# Tuning an antibody against an archaeal THUMP domain

An arginine juts from a strand of the THUMP domain of the probable tRNA sulfurtransferase from Halobacterium salinarum, offering both a positive charge and a long flank to lean on. That domain is our target, and the binder is an antibody Fv that starts out meeting this arginine with aspartates and a tryptophan. Every structure and every effect on binding here is a computer prediction, with nothing measured.

The target sequence: GRAADAAADTFGVVSASPAVSVAPDLDAISDALAAAARAHYDGGAFAVDARRAGTHDFDSHDVNRVGGDAVWAAVEDDFQPVVDLDDPDITFFVEVRDAEAFVFLTH

The starting antibody: VH: QVQLVQSGAEVKKPGASVKVSCKASGYTFTEYSMHWVRQAPGQGLEWMGYIKASNGNTKYHQNFKDRVTMTRDTSISTAYMELSRLRSDDTAVYYCARNDDDTDDDLWFKYWGQGTTVTVSS VL: DIVMSQSPSSLSASVGDRVTITCKSSQSLLDSKRKLNYLAWYQQKPGKSPKLLIYWAFLRDSGVPDRFSGSGSGTDFTLTISSLQPEDFATYYCQQSYNGATFGQGTKLEIK

Folding the sequences together gives this model.
């Protein structure tokens, strides 16, 4: 969060949020991403960066697309969101596992 | 559930070769890489390299590239590591380990075999 | 190779203690684009295979108790056990994956 950002600036430490654990399905992941966006997105360029291990009825590209849509929808009423996969201001990470998915961010 | 089962202990003389097998189950074998890591008695862990199960491509650590050969047989979901021209300092437990996700860029090892003890003595 | 140095090499502690183990790399493990560090921590008990505890320097793997935490960035990393339990007797290894894989030499934790 905000304290971690200040520490990163002071010591060259790049901050990451604590991870949120959700069910490993696209709906739960999308809800978590929307919540993370409402709490932390502040108007810059964003990206969703997913990795997947295990057996699921979706792949990491599905998470990137559906998750990106969820972040966009969560913030579009208050901002004009921009997606930039190469140089984002904030990245929403998803680590999909067999029994859970982790959602976290860096900026 | 993911399981990696390795072949049994080996005793070898200097100059010989050893081939250790690692049979995988509980996941789609061709979606991941299989890594090999060894541990000499009382020592830390030493990464040896990997083989990509889908196509057989390998990457070997510089210390082993002249003596190690990694192969796999996708029909029985088994990876192999062969180390030639054995020396006494090759005495170690040899582990197979699967990387954590379906890319070969990430070298986190969540799943490990039980280890195979190789003893090299004259 | 990227050299990984752990400190201390061994330590003894009592149940309930807070334990800190450090790991230093010879070069930065930070992915400047992702802003994540290619650093993992493993636990290994005698006669057993290593067990992944933490990856991306901070993210606990599934099923790892929350008394284990990781922190740090760049070249300096820390594993903390907030309240030591008898089952935490083990050797701990850090591992970089920025380029290939390199493990630290290990830290042996003994319970008093």
């Amino acid at each position: 969060g905000r304290a971690a950002d200040a520490a990163a600036d002071t010591f060259g430490v790049v901050s990451a949020s604590p991870a949120v654990s959700v069910a490993p399905d696209l709906d739960a992941i999308s809800d978590a991403l929307a919540a993370a966006a409402r709490a932390h997105y502040d108007g810059g360029a964003f990206a969703v960066d997913a990795r997947r291990a295990g057996t699921h009825d979706f792949d990491s590209h599905d998470v990137n697309r559906v998750g990106g849509d969820a972040v966009w929808a969560a913030v579009e009423d208050d901002f004009q969101p921009v997606v930039d996969l190469d140089d984002p201001d904030i990245t929403f990470f998803v680590e999909v596992r067999d029994a859970e998915a982790f959602v976290f961010l860096t900026h | 559930q993911v399981q990696l089962v390795q072949s049994g202990a080996e005793v070898k003389k200097p100059g010989a070769s050893v081939k250790v097998s690692c049979k995988a189950s509980g996941y789609t074998f061709t979606e991941y890489s299989m890594h090999w890591v060894r541990q000499a008695p009382g020592q830390g862990l030493e990464w040896m390299g990997y083989i990509k199960a889908s196509n057989g491509n390998t990457k070997y650590h510089q210390n082993f590239k002249d003596r190690v050969t990694m192969t796999r047989d996708t029909s029985i979901s088994t990876a192999y590591m062969e180390l030639s021209r054995l020396r006494s300092d090759d005495t170690a437990v040899y582990y197979c380990a699967r990387n954590d996700d379906d890319t070969d860029d990430d070298l986190w090892f969540k799943y490990w075999g039980q280890g195979t003890t190789v003893t090299v003595s004259s | 190779d990227i050299v990984m140095s752990q400190s201390p090499s061994s330590l003894s502690a009592s149940v309930g203690d807070r334990v800190t183990i450090t790991c230093k790399s010879s070069q930065s493990l930070l992915d400047s684009k992702r802003k994540l560090n290619y650093l993992a921590w493993y636990q290994q008990k005698p006669g057993k295979s290593p067990k992944l505890l933490i990856y991306w320097a901070f993210l606990r793997d599934s099923g790892v108790p929350d008394r284990f935490s990781g922190s740090g960035s760049g070249t300096d990393f820390t594993l903390t056990i907030s309240s030591l339990q008898p089952e935490d007797f083990a050797t701990y290894y850090c591992q970089q994956s920025y380029n290939g894989a390199t493990f630290g030499q290990g830290t042996k934790l003994e319970i008093k």

Antibody residues are marked HC for heavy chain or LC for light chain, and are numbered sequentially along each chain. Unmarked residues, like that arginine, R51, belong to the target. Each variant is built on and compared with the incumbent, the best design so far.

## HC D100H+T103R

In the third heavy-chain loop, HC D100 forms a salt bridge with R97, while HC T103 has no lasting target contact. What happens when they become histidine and arginine?

The variant outperforms the start in silico and becomes the incumbent. In a shifted pose, HC R103 pairs with D49, hydrogen-bonds to the A50 backbone and lies against R51 despite their like charges. HC H100 only grazes A53 and E95, while HC D102 gains contacts with R52 and S60. Arginine's reach plausibly helps, though this pair alone cannot assign credit.

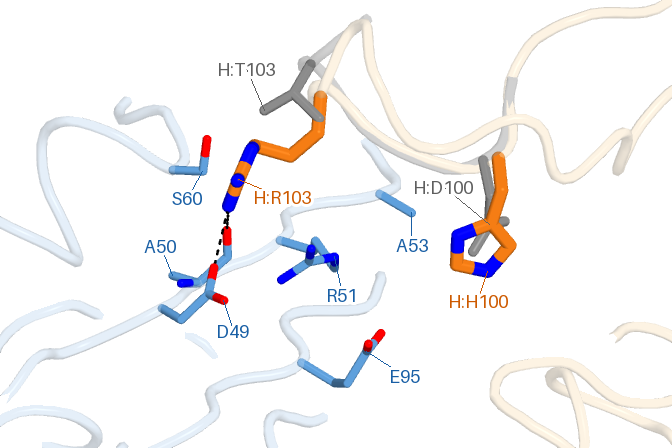
HC D100H+T103R near target D49, A50, R51, A53, S60 and E95, with the old binder laid onto the new pose, old side chains gray, new ones orange and target residues blue. Only one of the repeated predictions is pictured each time, with dashes for its possible hydrogen bonds; only those that persist from model to model count as bonds in the text.

## HC H100D

HC H100 merely brushes A53 and E95, so what does restoring aspartate do?

The reversal is predicted to be tolerated, with no real change, and the incumbent keeps histidine. The pose shifts, and HC D100 forms salt bridges with R51 and R97. Since either residue serves about equally well, the earlier gain probably comes from HC T103R.

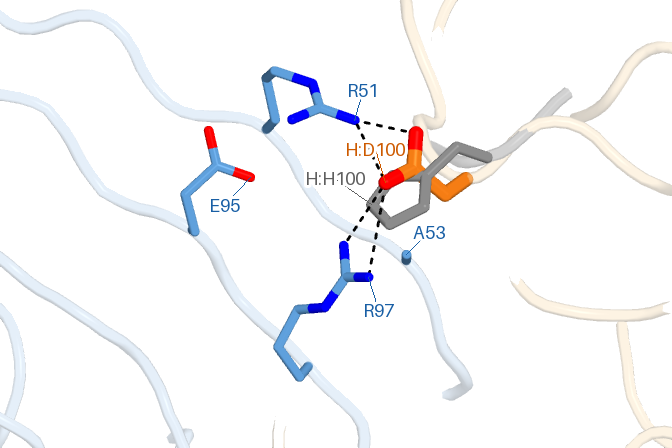
HC H100D with target R51, A53, E95 and R97.

## HC D106W + LC W56E

HC D106 and LC W56 both rest against R51, the aspartate also pairing with its charge. What if the acidic and aromatic roles trade places?

The result is a large predicted loss, and neither mutation is kept. LC E56 makes a salt bridge with R51 but sits near the negative E95, and HC W106 hardly reaches R51. As the pose moves, LC L36 leaves F93 and T106. Charge repulsion and poorer packing are both plausible causes, and the blame cannot be divided between the mutations.

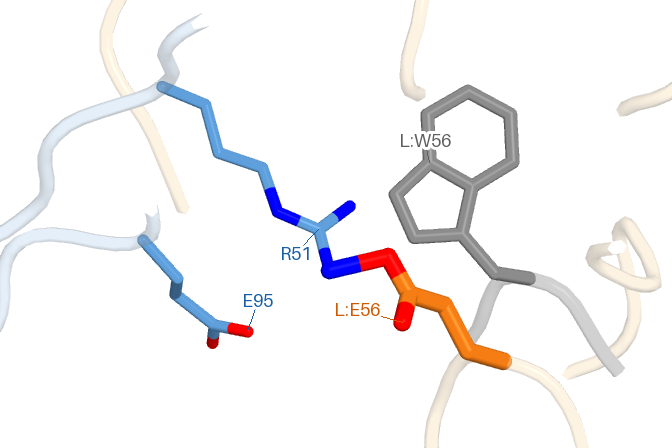
LC W56E with target R51 and E95.

## LC Y55Q

The framework residue LC Y55 hydrogen-bonds to E95 and R97 and leans on E95. How does glutamine compare?

It comes out about level in silico, so tyrosine stays. Glutamine retains the bond to R97, and in the adjusted pose HC H100 also engages that arginine, perhaps offsetting the lost E95 contacts.

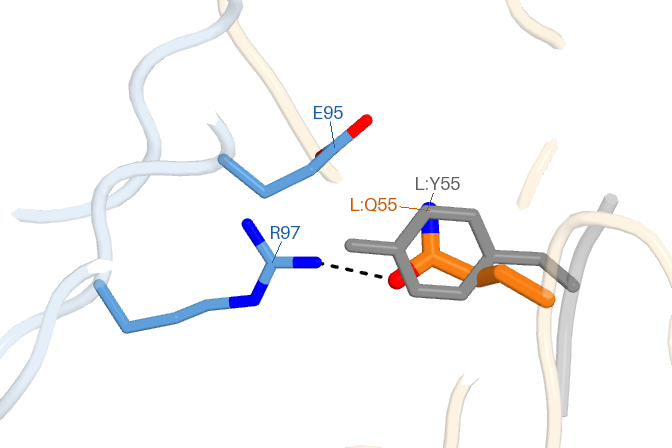
LC Y55Q with target E95 and R97, the old binder overlaid on the new pose.

## HC D102W

HC D102 nestles against R52 and S60, hydrogen-bonding to both and forming a salt bridge with R52. What does tryptophan do here?

It is predicted to be severely damaging and is discarded. No reliable binding arrangement emerges, so there are no new contacts to interpret. A bulky, neutral ring presumably cannot replace a compact carboxylate in such polar surroundings.

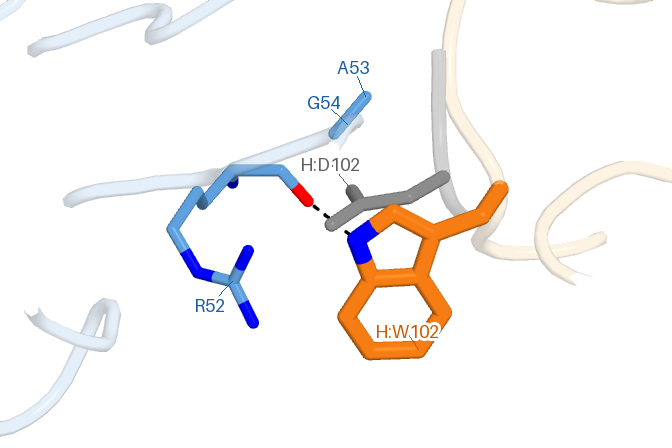
HC D102W with target R52, A53 and G54, the old binder overlaid on the new pose.

## LC S97A

LC S97, in the third light-chain loop, makes no consistent contact with the target. Does removing its hydroxyl matter?

The mutation is expected to be neutral, and the incumbent stands. Alanine also stays clear of the target. The pose shifts, with HC D102 giving up some of its hold on R52 while LC K33 bonds to the L85 backbone and LC Y55 settles against R97. These changes may cancel out.

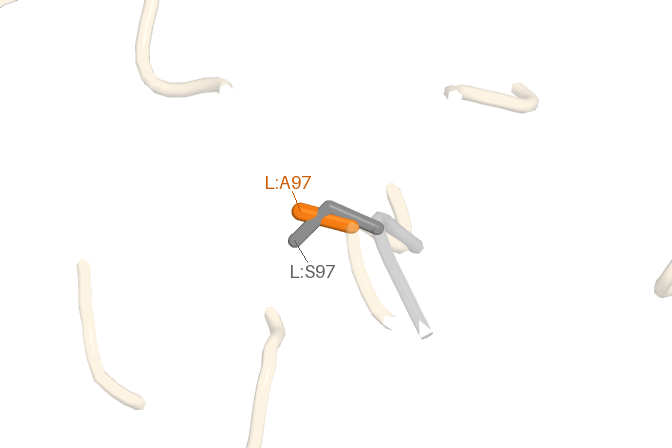
LC S97A, the old binder overlaid on the new pose, with no target residue near enough to draw.

## HC S33G

HC S33, in the first heavy-chain loop, likewise lacks a regular target partner. What comes of trimming it to glycine?

There is a slight predicted gain, and the mutation is carried forward. Glycine allows more backbone conformations, but it adds no contact, so the interface does not explain the result.

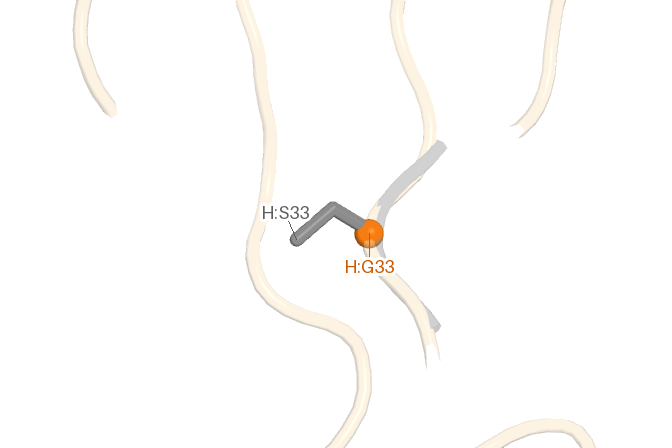
HC S33G, the old binder overlaid on the new pose, with no target residue in drawing range.

## HC E31D

Nearby, HC E31 forms a salt bridge with R52. How does the same charge fare on a shorter side chain?

This variant underperforms in silico, and glutamate remains. HC D31 has no stable target contact, although HC Y32 picks up a hydrogen bond to R52. Aspartate is shorter by a methylene group, which probably leaves its charge out of reach.

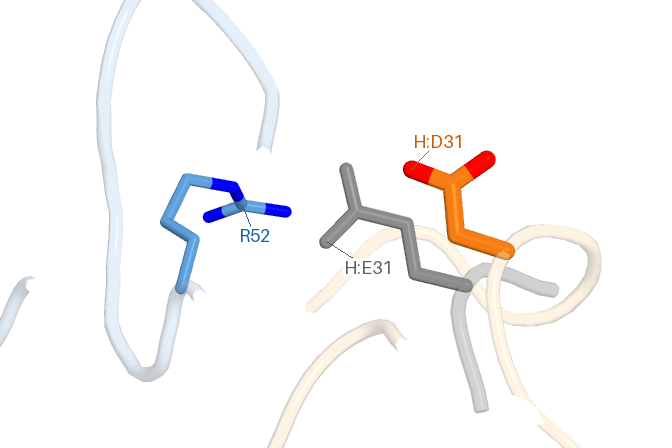
HC E31D with target R52.

## LC K35N

In the first light-chain loop, LC K35 lies against T106 and H107. What if it becomes asparagine?

The swap is expected to hurt and is not adopted. Asparagine only skims V14, S15, T106 and H107. Meanwhile, LC L36 loses T106 and LC F58 loses F104, though new packing appears elsewhere. Lysine's long hydrocarbon stem seems to supply a surface that a short amide cannot.

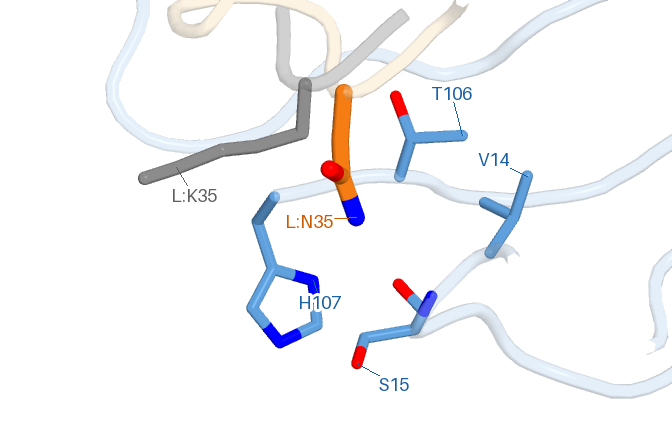
LC K35N with target V14, S15, T106 and H107.

## HC D101S+D105E + LC S97A

HC D101 rests on R51, whereas HC D105 and LC S97 have no persistent target contacts. What happens when all three change together?

The combination is predicted to be advantageous and becomes the incumbent. HC S101 still rests on R51, the other two remain off the target, and HC D106 loses its packing against R51 in this model. None of that explains the gain. LC S97A was neutral in an earlier background, which hints at the heavy-chain mutations, but neither is tested alone.

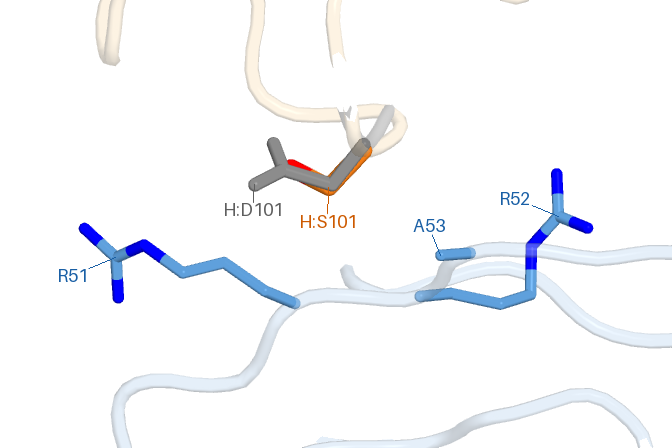
HC D101S with target R51, R52 and A53.

## HC N99Q

HC N99 begins the third heavy-chain loop and has no steady partner on the target. Does lengthening it to glutamine make a difference?

The variant slightly outperforms the incumbent in silico and takes its place. Glutamine finds no target partner either, so the contacts leave this small gain unexplained.

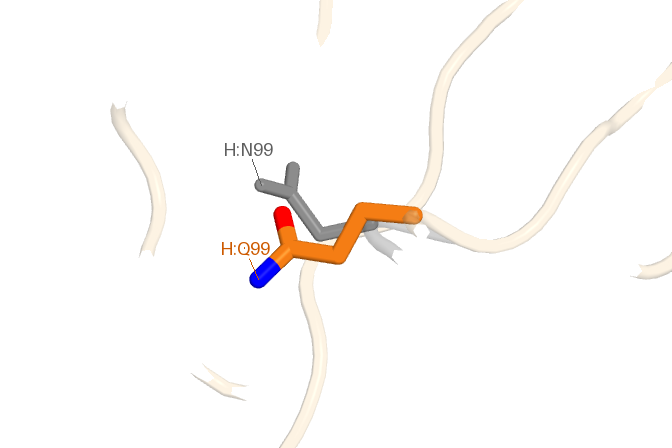
HC N99Q, with no target residue close enough to show.

## LC K35H

LC K35 now leans on H107 alone. How does histidine fare in its place?

A slight predicted loss leaves lysine in position. Histidine maintains the H107 contact, and salt bridges appear from LC K33 to D87 and from LC D66 to R2, so the contacts give no clear cause. Taken with asparagine, the result suggests a preference for lysine's length, flexibility or charge.

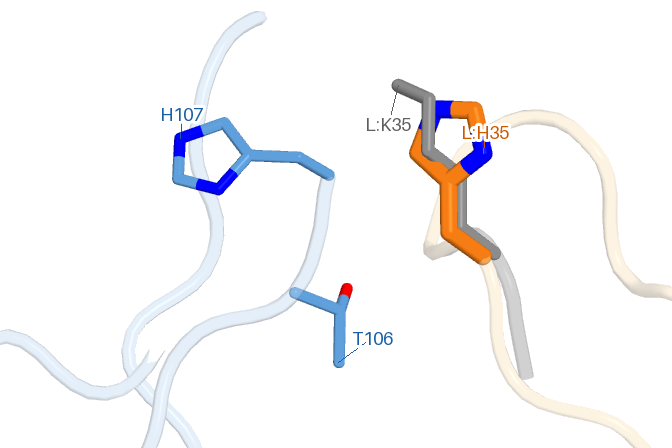
LC K35H with target T106 and H107.

## HC Y32D

HC Y32 hydrogen-bonds to R52 and the G54 backbone. What does an aspartate do so near that arginine?

It is predicted to be damaging, and tyrosine is retained. HC D32 makes no lasting target contact, and HC R98 ends up near the like-charged R52. As with HC E31D, a complementary charge seems of little use on a side chain too short to deliver it.

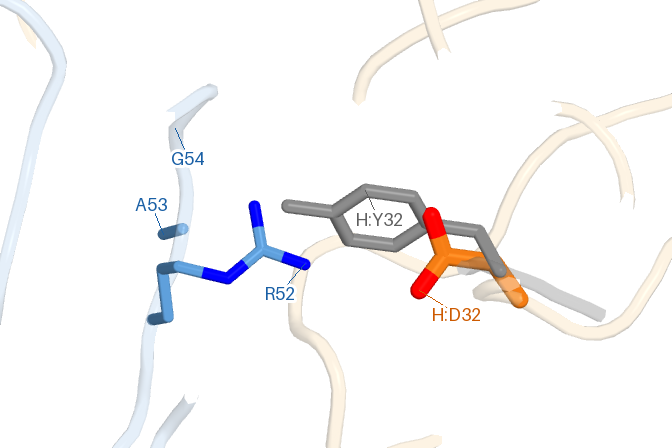
HC Y32D with target R52, A53 and G54.

## HC D102S

HC D102 still grips R52 and S60 through hydrogen bonds, packing and its salt bridge to the arginine. How does a small, polar serine compare?

It underperforms by a wide margin in silico and is dropped. Serine preserves the hydrogen bonds to the R52 backbone but loses the salt bridge and the S60 contacts. The pose shifts, and HC R103 lets go of the A50 backbone. With both large and small neutral replacements faring badly, the carboxylate itself is probably what counts.

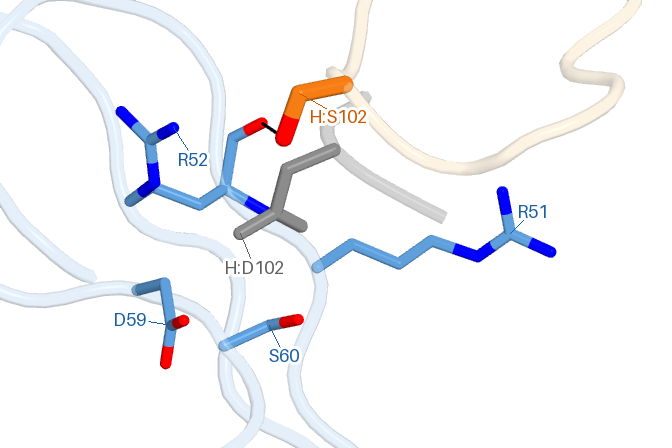
HC D102S with target R51, R52, D59 and S60.

## HC S33G+N99Q+D100H+D101S+T103R+D105E + LC S97A

These mutations make up the best design, which far outperforms the start in silico and has a confidently predicted interface.

Its sequence: VH: QVQLVQSGAEVKKPGASVKVSCKASGYTFTEYGMHWVRQAPGQGLEWMGYIKASNGNTKYHQNFKDRVTMTRDTSISTAYMELSRLRSDDTAVYYCARQHSDRDEDLWFKYWGQGTTVTVSS VL: DIVMSQSPSSLSASVGDRVTITCKSSQSLLDSKRKLNYLAWYQQKPGKSPKLLIYWAFLRDSGVPDRFSGSGSGTDFTLTISSLQPEDFATYYCQQAYNGATFGQGTKLEIK

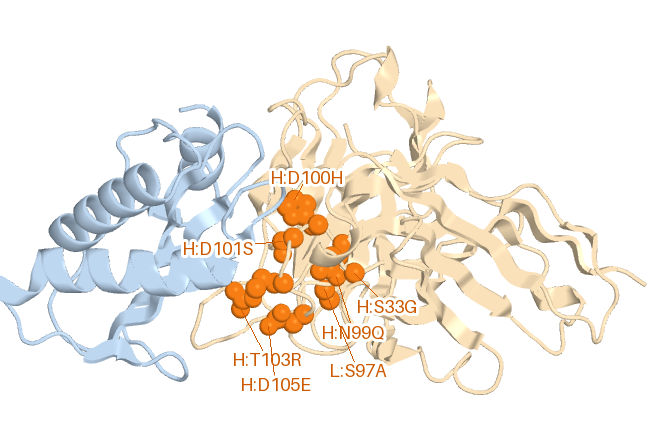
The whole final complex, with the target pale blue, the binder pale orange and side chains that differ from the start as orange spheres.

## What this target wants

The predictions favor a binder that matches the mixed charges running from D49 to R52. That means aspartate at HC 102 for R52 and S60, and arginine at HC 103 for D49 and the A50 backbone. R52 also appears to reward reach, supplied by glutamate at HC 31 and tyrosine at HC 32. Around R51, the favored arrangement keeps HC D106 and LC W56, though they are only tested together.

On the light chain, lysine is preferred at LC 35, beside H107. LC L36, LC F58 and LC L59 cover a largely hydrophobic surface including F93, F102 and F104, but no variant probes them directly. HC 100 and LC 55 each tolerate the alternative tried, and positions off the interface can bring small predicted gains.

The models argue against neutralizing HC D102, shortening the side chains that reach R52, and exchanging the acid and aromatic ring around R51. An added salt bridge does not by itself bring a predicted gain: charge seems to help only where side-chain length and neighboring residues suit it.